# Designing a minibinder against ribosomal RNA small subunit methyltransferase A

Our target is ribosomal RNA small subunit methyltransferase A from the Parcubacteria group, possibly a single domain of it.

Target sequence: MKTHSDKTNDSEKFAHKKSLGQNFLTSNVVPNWMCEAAEVQNGEIILEIGPGTGMLTETLLKKGAKVIAVEADDRAISKLEETFAKEIGNQQLTIHHGDIRELTPEKLHLEDKKFKVVANIPYYLSGFLLRTLLENPIQPSNLTFLIQKELAERIARDKKESLLSLSVKVFGDPVYKKTVSRGHFHPQPKVDSAILSIYNINSKNFNNLSQNLFFSTLHLG

Starting binder: MLTEEEFKKEYKIVQNVKDANIDVLMAPDGPAKEKAIKEFKKIAKKLKGLKSEELKEDLKEDLKNFIEPLEDEGLKDVLKEVIKYLD

In silico complex, binder last:
Amino acid sequence: MKTHSDKTNDSEKFAHKKSLGQNFLTSNVVPNWMCEAAEVQNGEIILEIGPGTGMLTETLLKKGAKVIAVEADDRAISKLEETFAKEIGNQQLTIHHGDIRELTPEKLHLEDKKFKVVANIPYYLSGFLLRTLLENPIQPSNLTFLIQKELAERIARDKKESLLSLSVKVFGDPVYKKTVSRGHFHPQPKVDSAILSIYNINSKNFNNLSQNLFFSTLHLG
Amino acid sequence: MLTEEEFKKEYKIVQNVKDANIDVLMAPDGPAKEKAIKEFKKIAKKLKGLKSEELKEDLKEDLKNFIEPLEDEGLKDVLKEVIKYLD
């Protein structure tokens, strides 16, 4: 006699230890915190990067969001299509197969300030995505990531500015929303995570020599 | 102090290294990962002689964040070696 739990390991198996960022959330608690931080409303367009097993995806859809997901892993896409066939069929969920480094807001037909980003992303993409999404002419209205705790502290809490913290603060208001302990993940990572939100996203003009040089360079990247 | 053109050139080098590092982390274990590591090392050699302290510190912090959760000791050693190019 097969038990209900025998089927849950497929998602963990295909994603397990494939990369640094593939530790799975064990419940809907963290996704609910992320949706609260992002202020997700019924009918809003959410760009989700790296949905993996779909735990955050499910929570976003239950909140009534229209989800545009970008996923590179063929196996994750197959599972998402199976799990969310209804939501794909009624166009509440759209899955784009590809590398997020190449799938820009323009290519996804997103409109400036008319979407939010909510994502549990691999740690190695955090800096790239923060800069890329904020530097793009088509920007989200807000952004919420689940990232390494130390990175969130550096961006939102540390008094000493870095190239990364300046690149974020130039475009919006980073807020450290919540520490997420390692116990919320399986397998358990070596470090805690945090929910970081960036609000009031817009281009800003700083009249400062170092920041002016930094801005000039960012617009070229 | 760098000119705008010199900073743009160094910024591109740093971004190429970051992209190559992501390729290593995304590559499946085995020959594909070995190839990605080889390419990363090749690209990372261009960090030698980088002058911008802002870019060096940015990349150094990025690589340290990847090292902390990493279980692959061989890859940790590769990343630590690349960090030394930035000293």

Every structure and effect we discuss is predicted, and none comes from a binding measurement.

## The binder's third helix

We begin with F7N+D58V. The binder's Phe7, in helix 1, has no steady contact with the target, while its Asp58, in helix 3, rests against the target's Leu163. The bottom line is poorer predicted binding. The variant has no reliable placement on the target, so we cannot read its contacts or divide the blame between the substitutions. We keep the starting design.

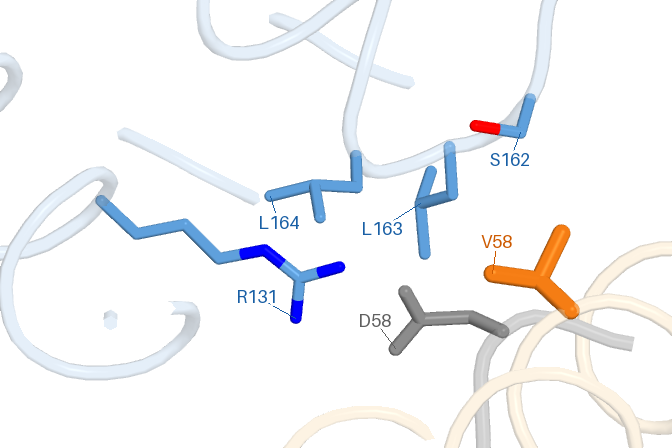
D58V, laid onto the earlier design's pose near target Arg131, Ser162, Leu163 and Leu164, with the old side chain gray, the new one orange and target residues blue. Throughout, dashed lines are the polar contacts of just the one model drawn; only those that persist from model to model count as bonds in the text.

Further along helix 3 comes N65S. The binder's Asn65 hydrogen-bonds through its backbone to the target's Gln148. This substitution is predicted to destabilize the complex, and again the binder's position is uncertain. Serine has the same backbone, so that bond alone doesn't explain the result. Perhaps the shorter side chain fills the site less well.

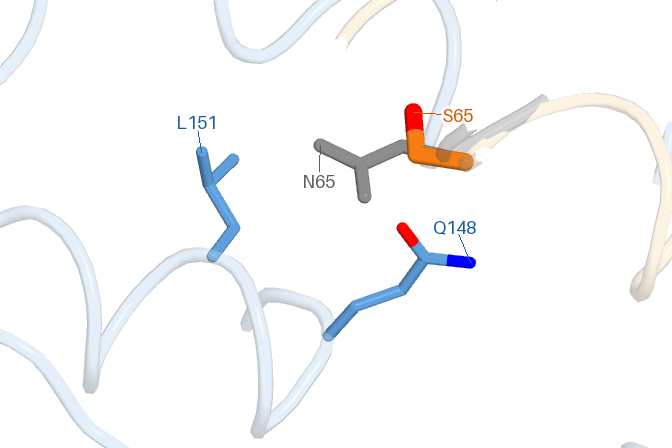
N65S beside target Gln148 and Leu151.

## The amino terminus and the target's Phe214

Now take E4L, early in helix 1, where the binder's Glu4 only grazes the target's Leu213. The computed verdict is that it stabilizes binding. Leu4 lies against the target's Gln211 and Phe214, and the binder shifts, bringing its Phe7 onto Phe214 and its Tyr11 onto the target's Ser210 and Leu213. A nonpolar side chain probably suits this oily patch better than a carboxylate, which is costly to take out of water. This becomes the best design so far.

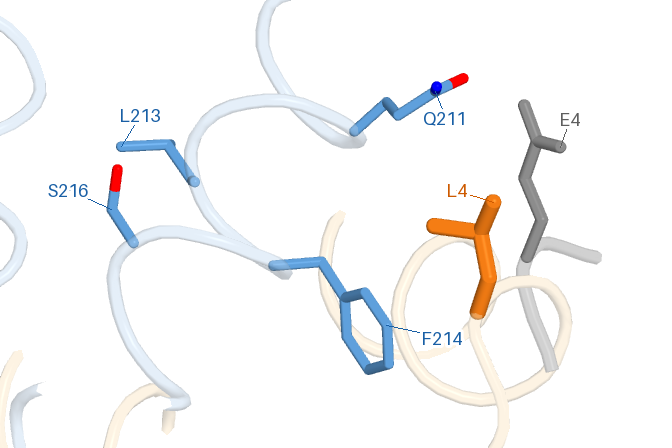
E4L with target Gln211, Leu213, Phe214 and Ser216.

Building on it, we have L2W+K8Y. The binder's Leu2, in the opening loop, brushes the target's Phe214, and its Lys8 lightly touches the target's Ser210 and Gln211. After these substitutions, the predicted affinity is lower. Trp2 makes no more contact than leucine did. Tyr8 settles on Ser210, but the binder's Tyr11 loses that contact, and farther off its Glu61 comes near the target's Glu150, a like charge. The extra bulk seems to buy little, and we keep neither substitution.

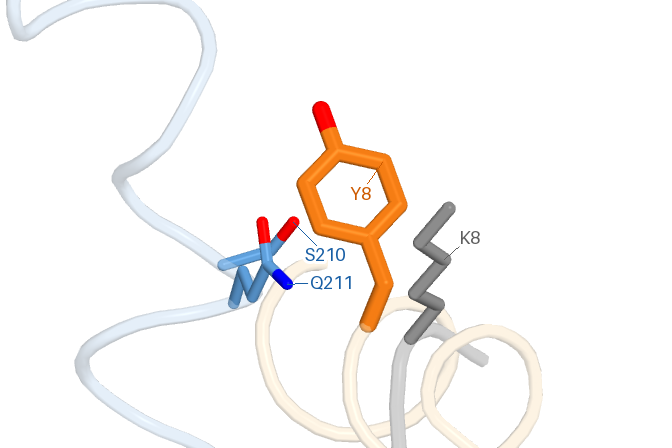
K8Y near target Ser210 and Gln211.

## Around the target's Leu163

Back in helix 3, consider E54N+D58V. Both original binder residues lean on the target's Leu163, and Glu54 also meets the target's Thr217. The change is predicted to hurt binding badly, leaving no trustworthy pose to inspect. The pair removes negative charge and introduces valine, which favors helices only weakly. Either could matter, and we set the variant aside.

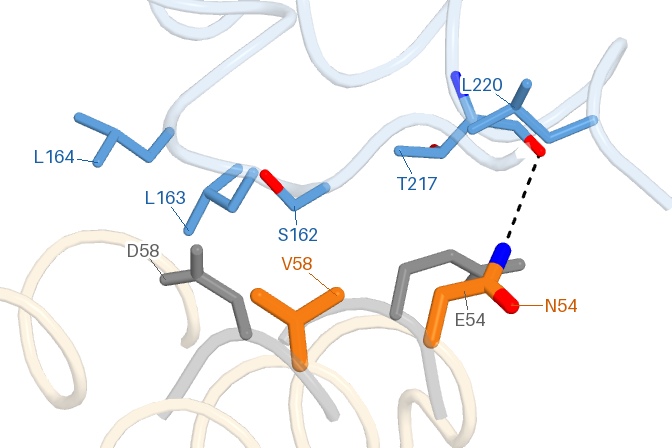
E54N+D58V with target Ser162, Leu163, Leu164, Thr217 and Leu220.

D58S tests position 58 alone, replacing the aspartate that sits against the target's Leu163. Modelled engagement of the target wanes, and this variant also lacks a dependable pose. We can infer that aspartate supplies something serine cannot, though the contact with Leu163 doesn't tell us what. Asp58 stays.

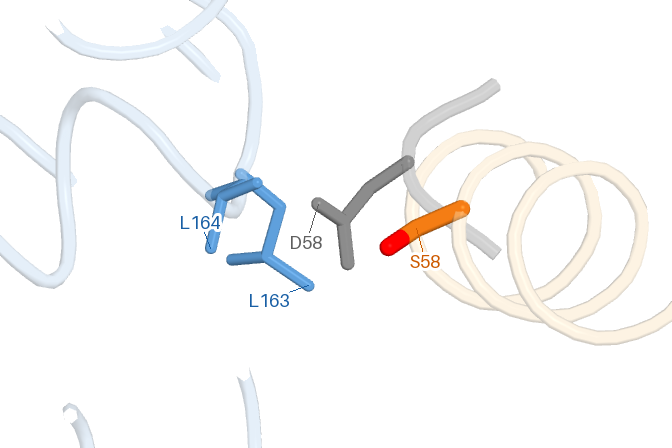
D58S beside target Leu163 and Leu164.

## Helix 1 at position 4

With L4S, we replace the binder leucine that lies against the target's Gln211 and Phe214. The bottom line here is weaker predicted binding. Ser4 forms a hydrogen bond to the target's Ser216, but the binder moves. Its Phe7 leaves the target's Leu213 and Phe214, and both Phe7 and Tyr11 now meet the target's Phe215. Leucine has outperformed a charged residue and a small polar one, which suggests that nonpolar packing holds this end in place. We keep Leu4.

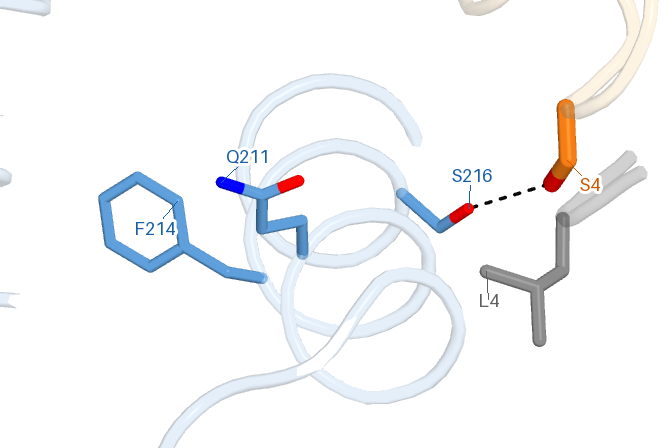
L4S with target Gln211, Phe214 and Ser216.

## The end of helix 3 and the target's Glu150

Next is N65L+L70E. In the best design so far, the binder's Asn65 only skims the target's Tyr123, Gln148, Leu151 and Arg154, and Leu70, in the following loop, has no lasting contact. The pair is predicted to stabilize the complex. Leu65 nestles against the target's Gln148, Glu150, Leu151 and Arg154, with a backbone hydrogen bond to Gln148. Glu70 just reaches the target's Lys190.

Notice that charged and polar side chains have hydrocarbon stems on which a leucine can pack. That may be the gain, although an acid near Lys190 could also help. We carry both substitutions forward.

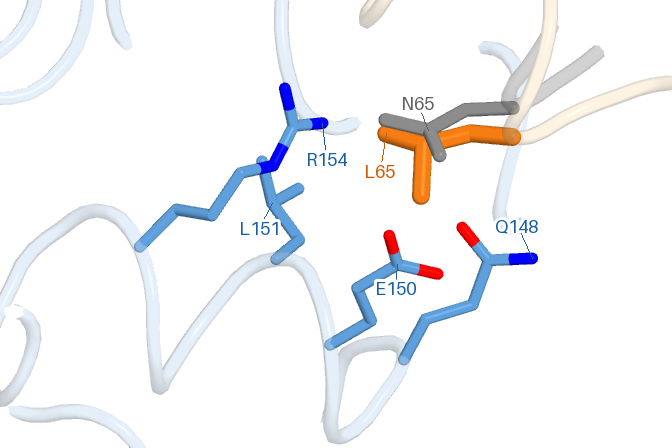
N65L among target Gln148, Glu150, Leu151 and Arg154.

Then comes L65N+F66Q, replacing that newly packed leucine and the binder's Phe66, which rests on the target's Tyr124. The computed verdict is strongly destabilizing. Asn65 makes only glancing contacts, and Gln66 scarcely reaches the target's Tyr123. The whole binder shifts, and even its distant Leu4 loses the target's Gln211 and Phe214. Removing neighboring nonpolar side chains probably loosens an anchor, though we cannot separate their shares. Leu65 and Phe66 remain.

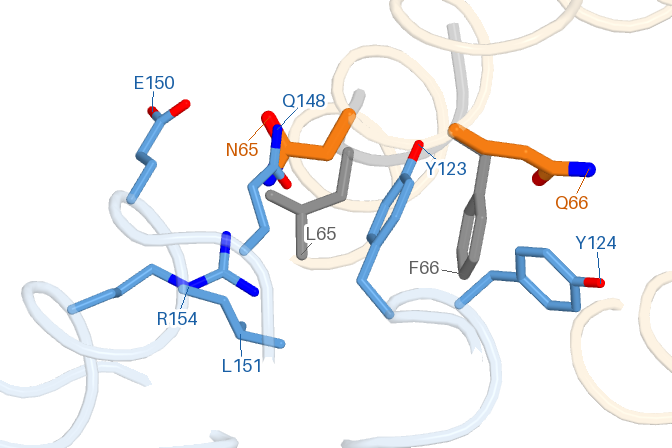
L65N+F66Q with target Tyr123, Tyr124, Gln148, Glu150, Leu151 and Arg154.

L55I+E68M also lies in helix 3. The binder's Leu55 contacts the target's Leu163, and its Glu68 contacts the target's Val191. After this pair, the predicted affinity is higher. Ile55 makes only faint contact with Leu163, which the binder's Phe7 and Tyr11 now reach. Met68 spans the target's Val191 and Glu150. A flexible, uncharged side chain plausibly suits a spot between a valine and an acid, but the effects of the substitutions are not isolated. Both enter the best design so far.

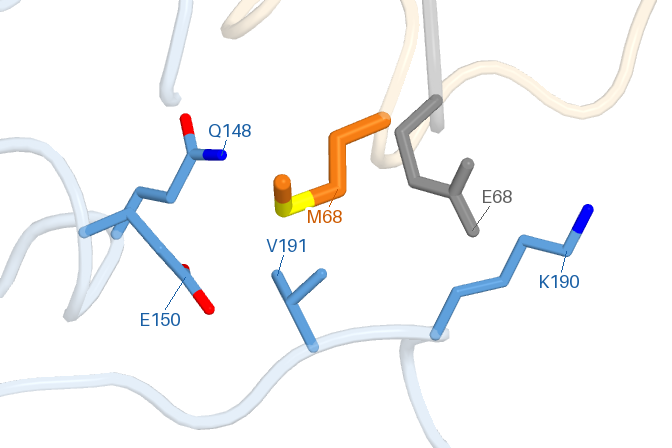
E68M near target Gln148, Glu150, Lys190 and Val191.

## Between the target's Arg154 and Phe214

In the loop before helix 3, S52F replaces a binder serine with no steady target contact. The change is predicted to hurt binding. Phe52 does reach the target's Phe214. However, the binder's Phe7 loses the target's Leu163, and its Asp58 loses a salt bridge and a backbone hydrogen bond to the target's Arg154. The new aromatic contact apparently costs more elsewhere than it earns, so Ser52 stays.

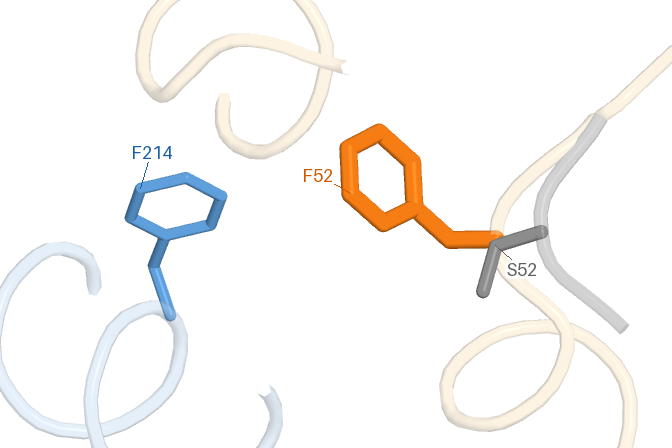
S52F beside target Phe214.

We return to D58S in the current setting. Besides those bonds to Arg154, the binder's Asp58 now lies against the target's Ser162 and Leu163 and hydrogen-bonds to the backbone of Leu163. Engagement of the target weakens in the prediction. Ser58 retains only the packing on Leu163, and the binder's Phe7 loses that residue. Serine is short and neutral, so it probably cannot link the arginine and the backbone as a carboxylate does. We retain aspartate.

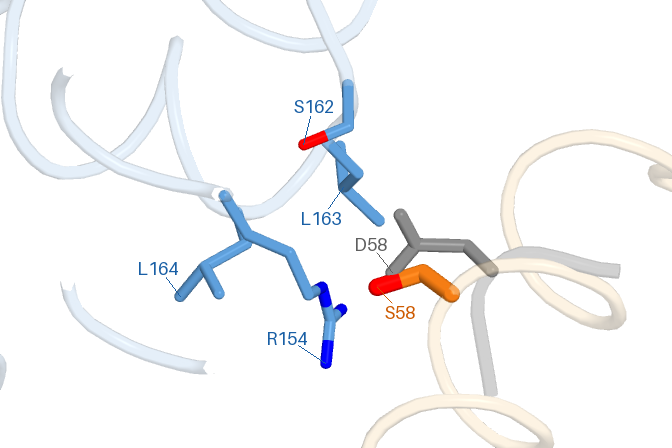
D58S with target Arg154, Ser162, Leu163 and Leu164.

## The target's tyrosines and the surrounding contacts

Late in helix 1, L25K replaces a binder leucine that sits on the target's Tyr124. The bottom line is improved predicted binding. Lys25 preserves that packing and adds a hydrogen bond to the target's Tyr123. Its long stem can lie on a ring much as leucine does, while its amino group offers a polar partner, which likely accounts for the gain. Lys25 joins the best design so far.

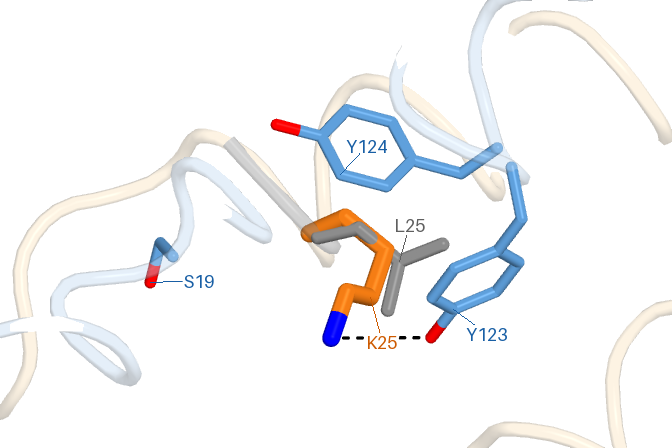
L25K near target Ser19, Tyr123 and Tyr124.

With Lys25 in place, we look at D58S again. The binder's Asp58 has the same contacts with the target's Arg154, Ser162 and Leu163. The substitution is predicted to destabilize the complex. Ser58 touches only Leu163, and the binder's Phe7 again loses that contact. Packing gained elsewhere, including the binder's Glu61 on Arg154, apparently cannot replace the aspartate's polar bonds. Asp58 stays.

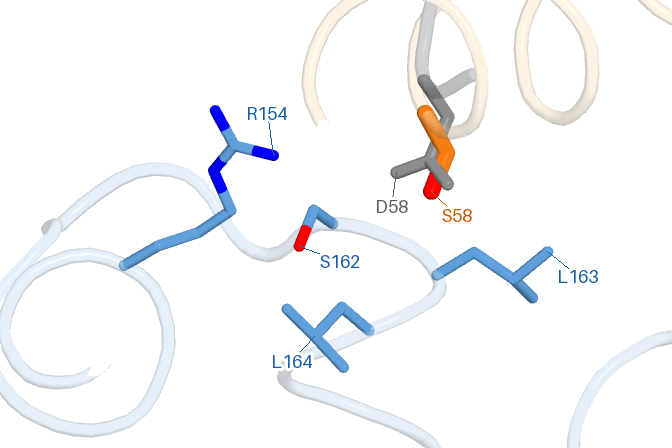
D58S in the Lys25 design, with target Arg154, Ser162, Leu163 and Leu164.

K8E reverses a charge in helix 1, where the binder's Lys8 now rests on the target's Ser210. The computed verdict is destabilizing for binding. Glu8 keeps the packing and even adds a hydrogen bond to Ser210, so the contacts don't explain the loss. We keep lysine.

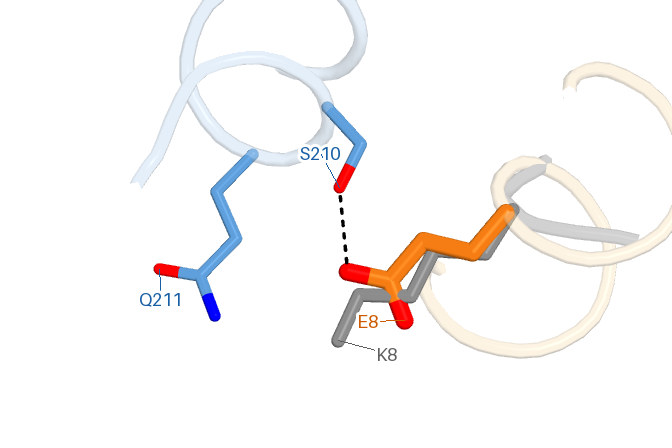
K8E beside target Ser210 and Gln211.

## The whole interface

The best design overall carries E4L+L25K+L55I+N65L+E68M+L70E. Its predicted binding is far better than that of the starting design, and its interface is modelled with confidence.

Final binder: MLTLEEFKKEYKIVQNVKDANIDVKMAPDGPAKEKAIKEFKKIAKKLKGLKSEEIKEDLKEDLKLFIMPEEDEGLKDVLKEVIKYLD

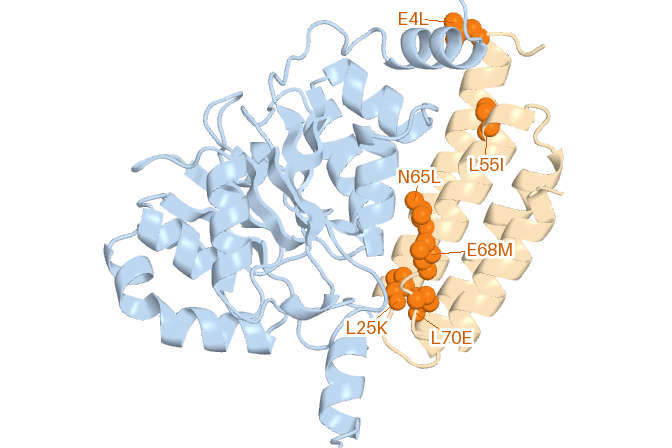
The final complex, with the target pale blue, the binder pale orange and the side chains that differ from the start as orange spheres.

So what does this target want? The predictions favor nonpolar cover for its Leu163, Leu213 and Phe214, supplied by the binder's Leu4, Phe7 and Tyr11. Beside them, at binder position 8, they prefer lysine to glutamate.

The target's Tyr124 gathers the binder's Ile22, Lys25, Met26 and Phe66, and position 25 does well with a long stem and a polar tip that reaches Tyr123. Near the target's Glu150, Leu151 and Val191, the favored designs carry uncharged leucine and methionine at binder positions 65 and 68, though these were introduced alongside other substitutions.

The target's arginines pair with acids. The best support is for the binder's Asp58, which links Arg154 to the backbone of Leu163. The final model also pairs binder Asp62 with Arg154, Asp19 with Arg131 and Asp23 with Arg101, though no variant tests those.

The predictions argue against removing the acid at binder position 58, putting serine at 4 or 65, or making 65 and 66 polar together. They also discourage adding aromatic bulk at 52, or at 2 and 8 together. A new contact is worth judging by what happens to the rest of the interface.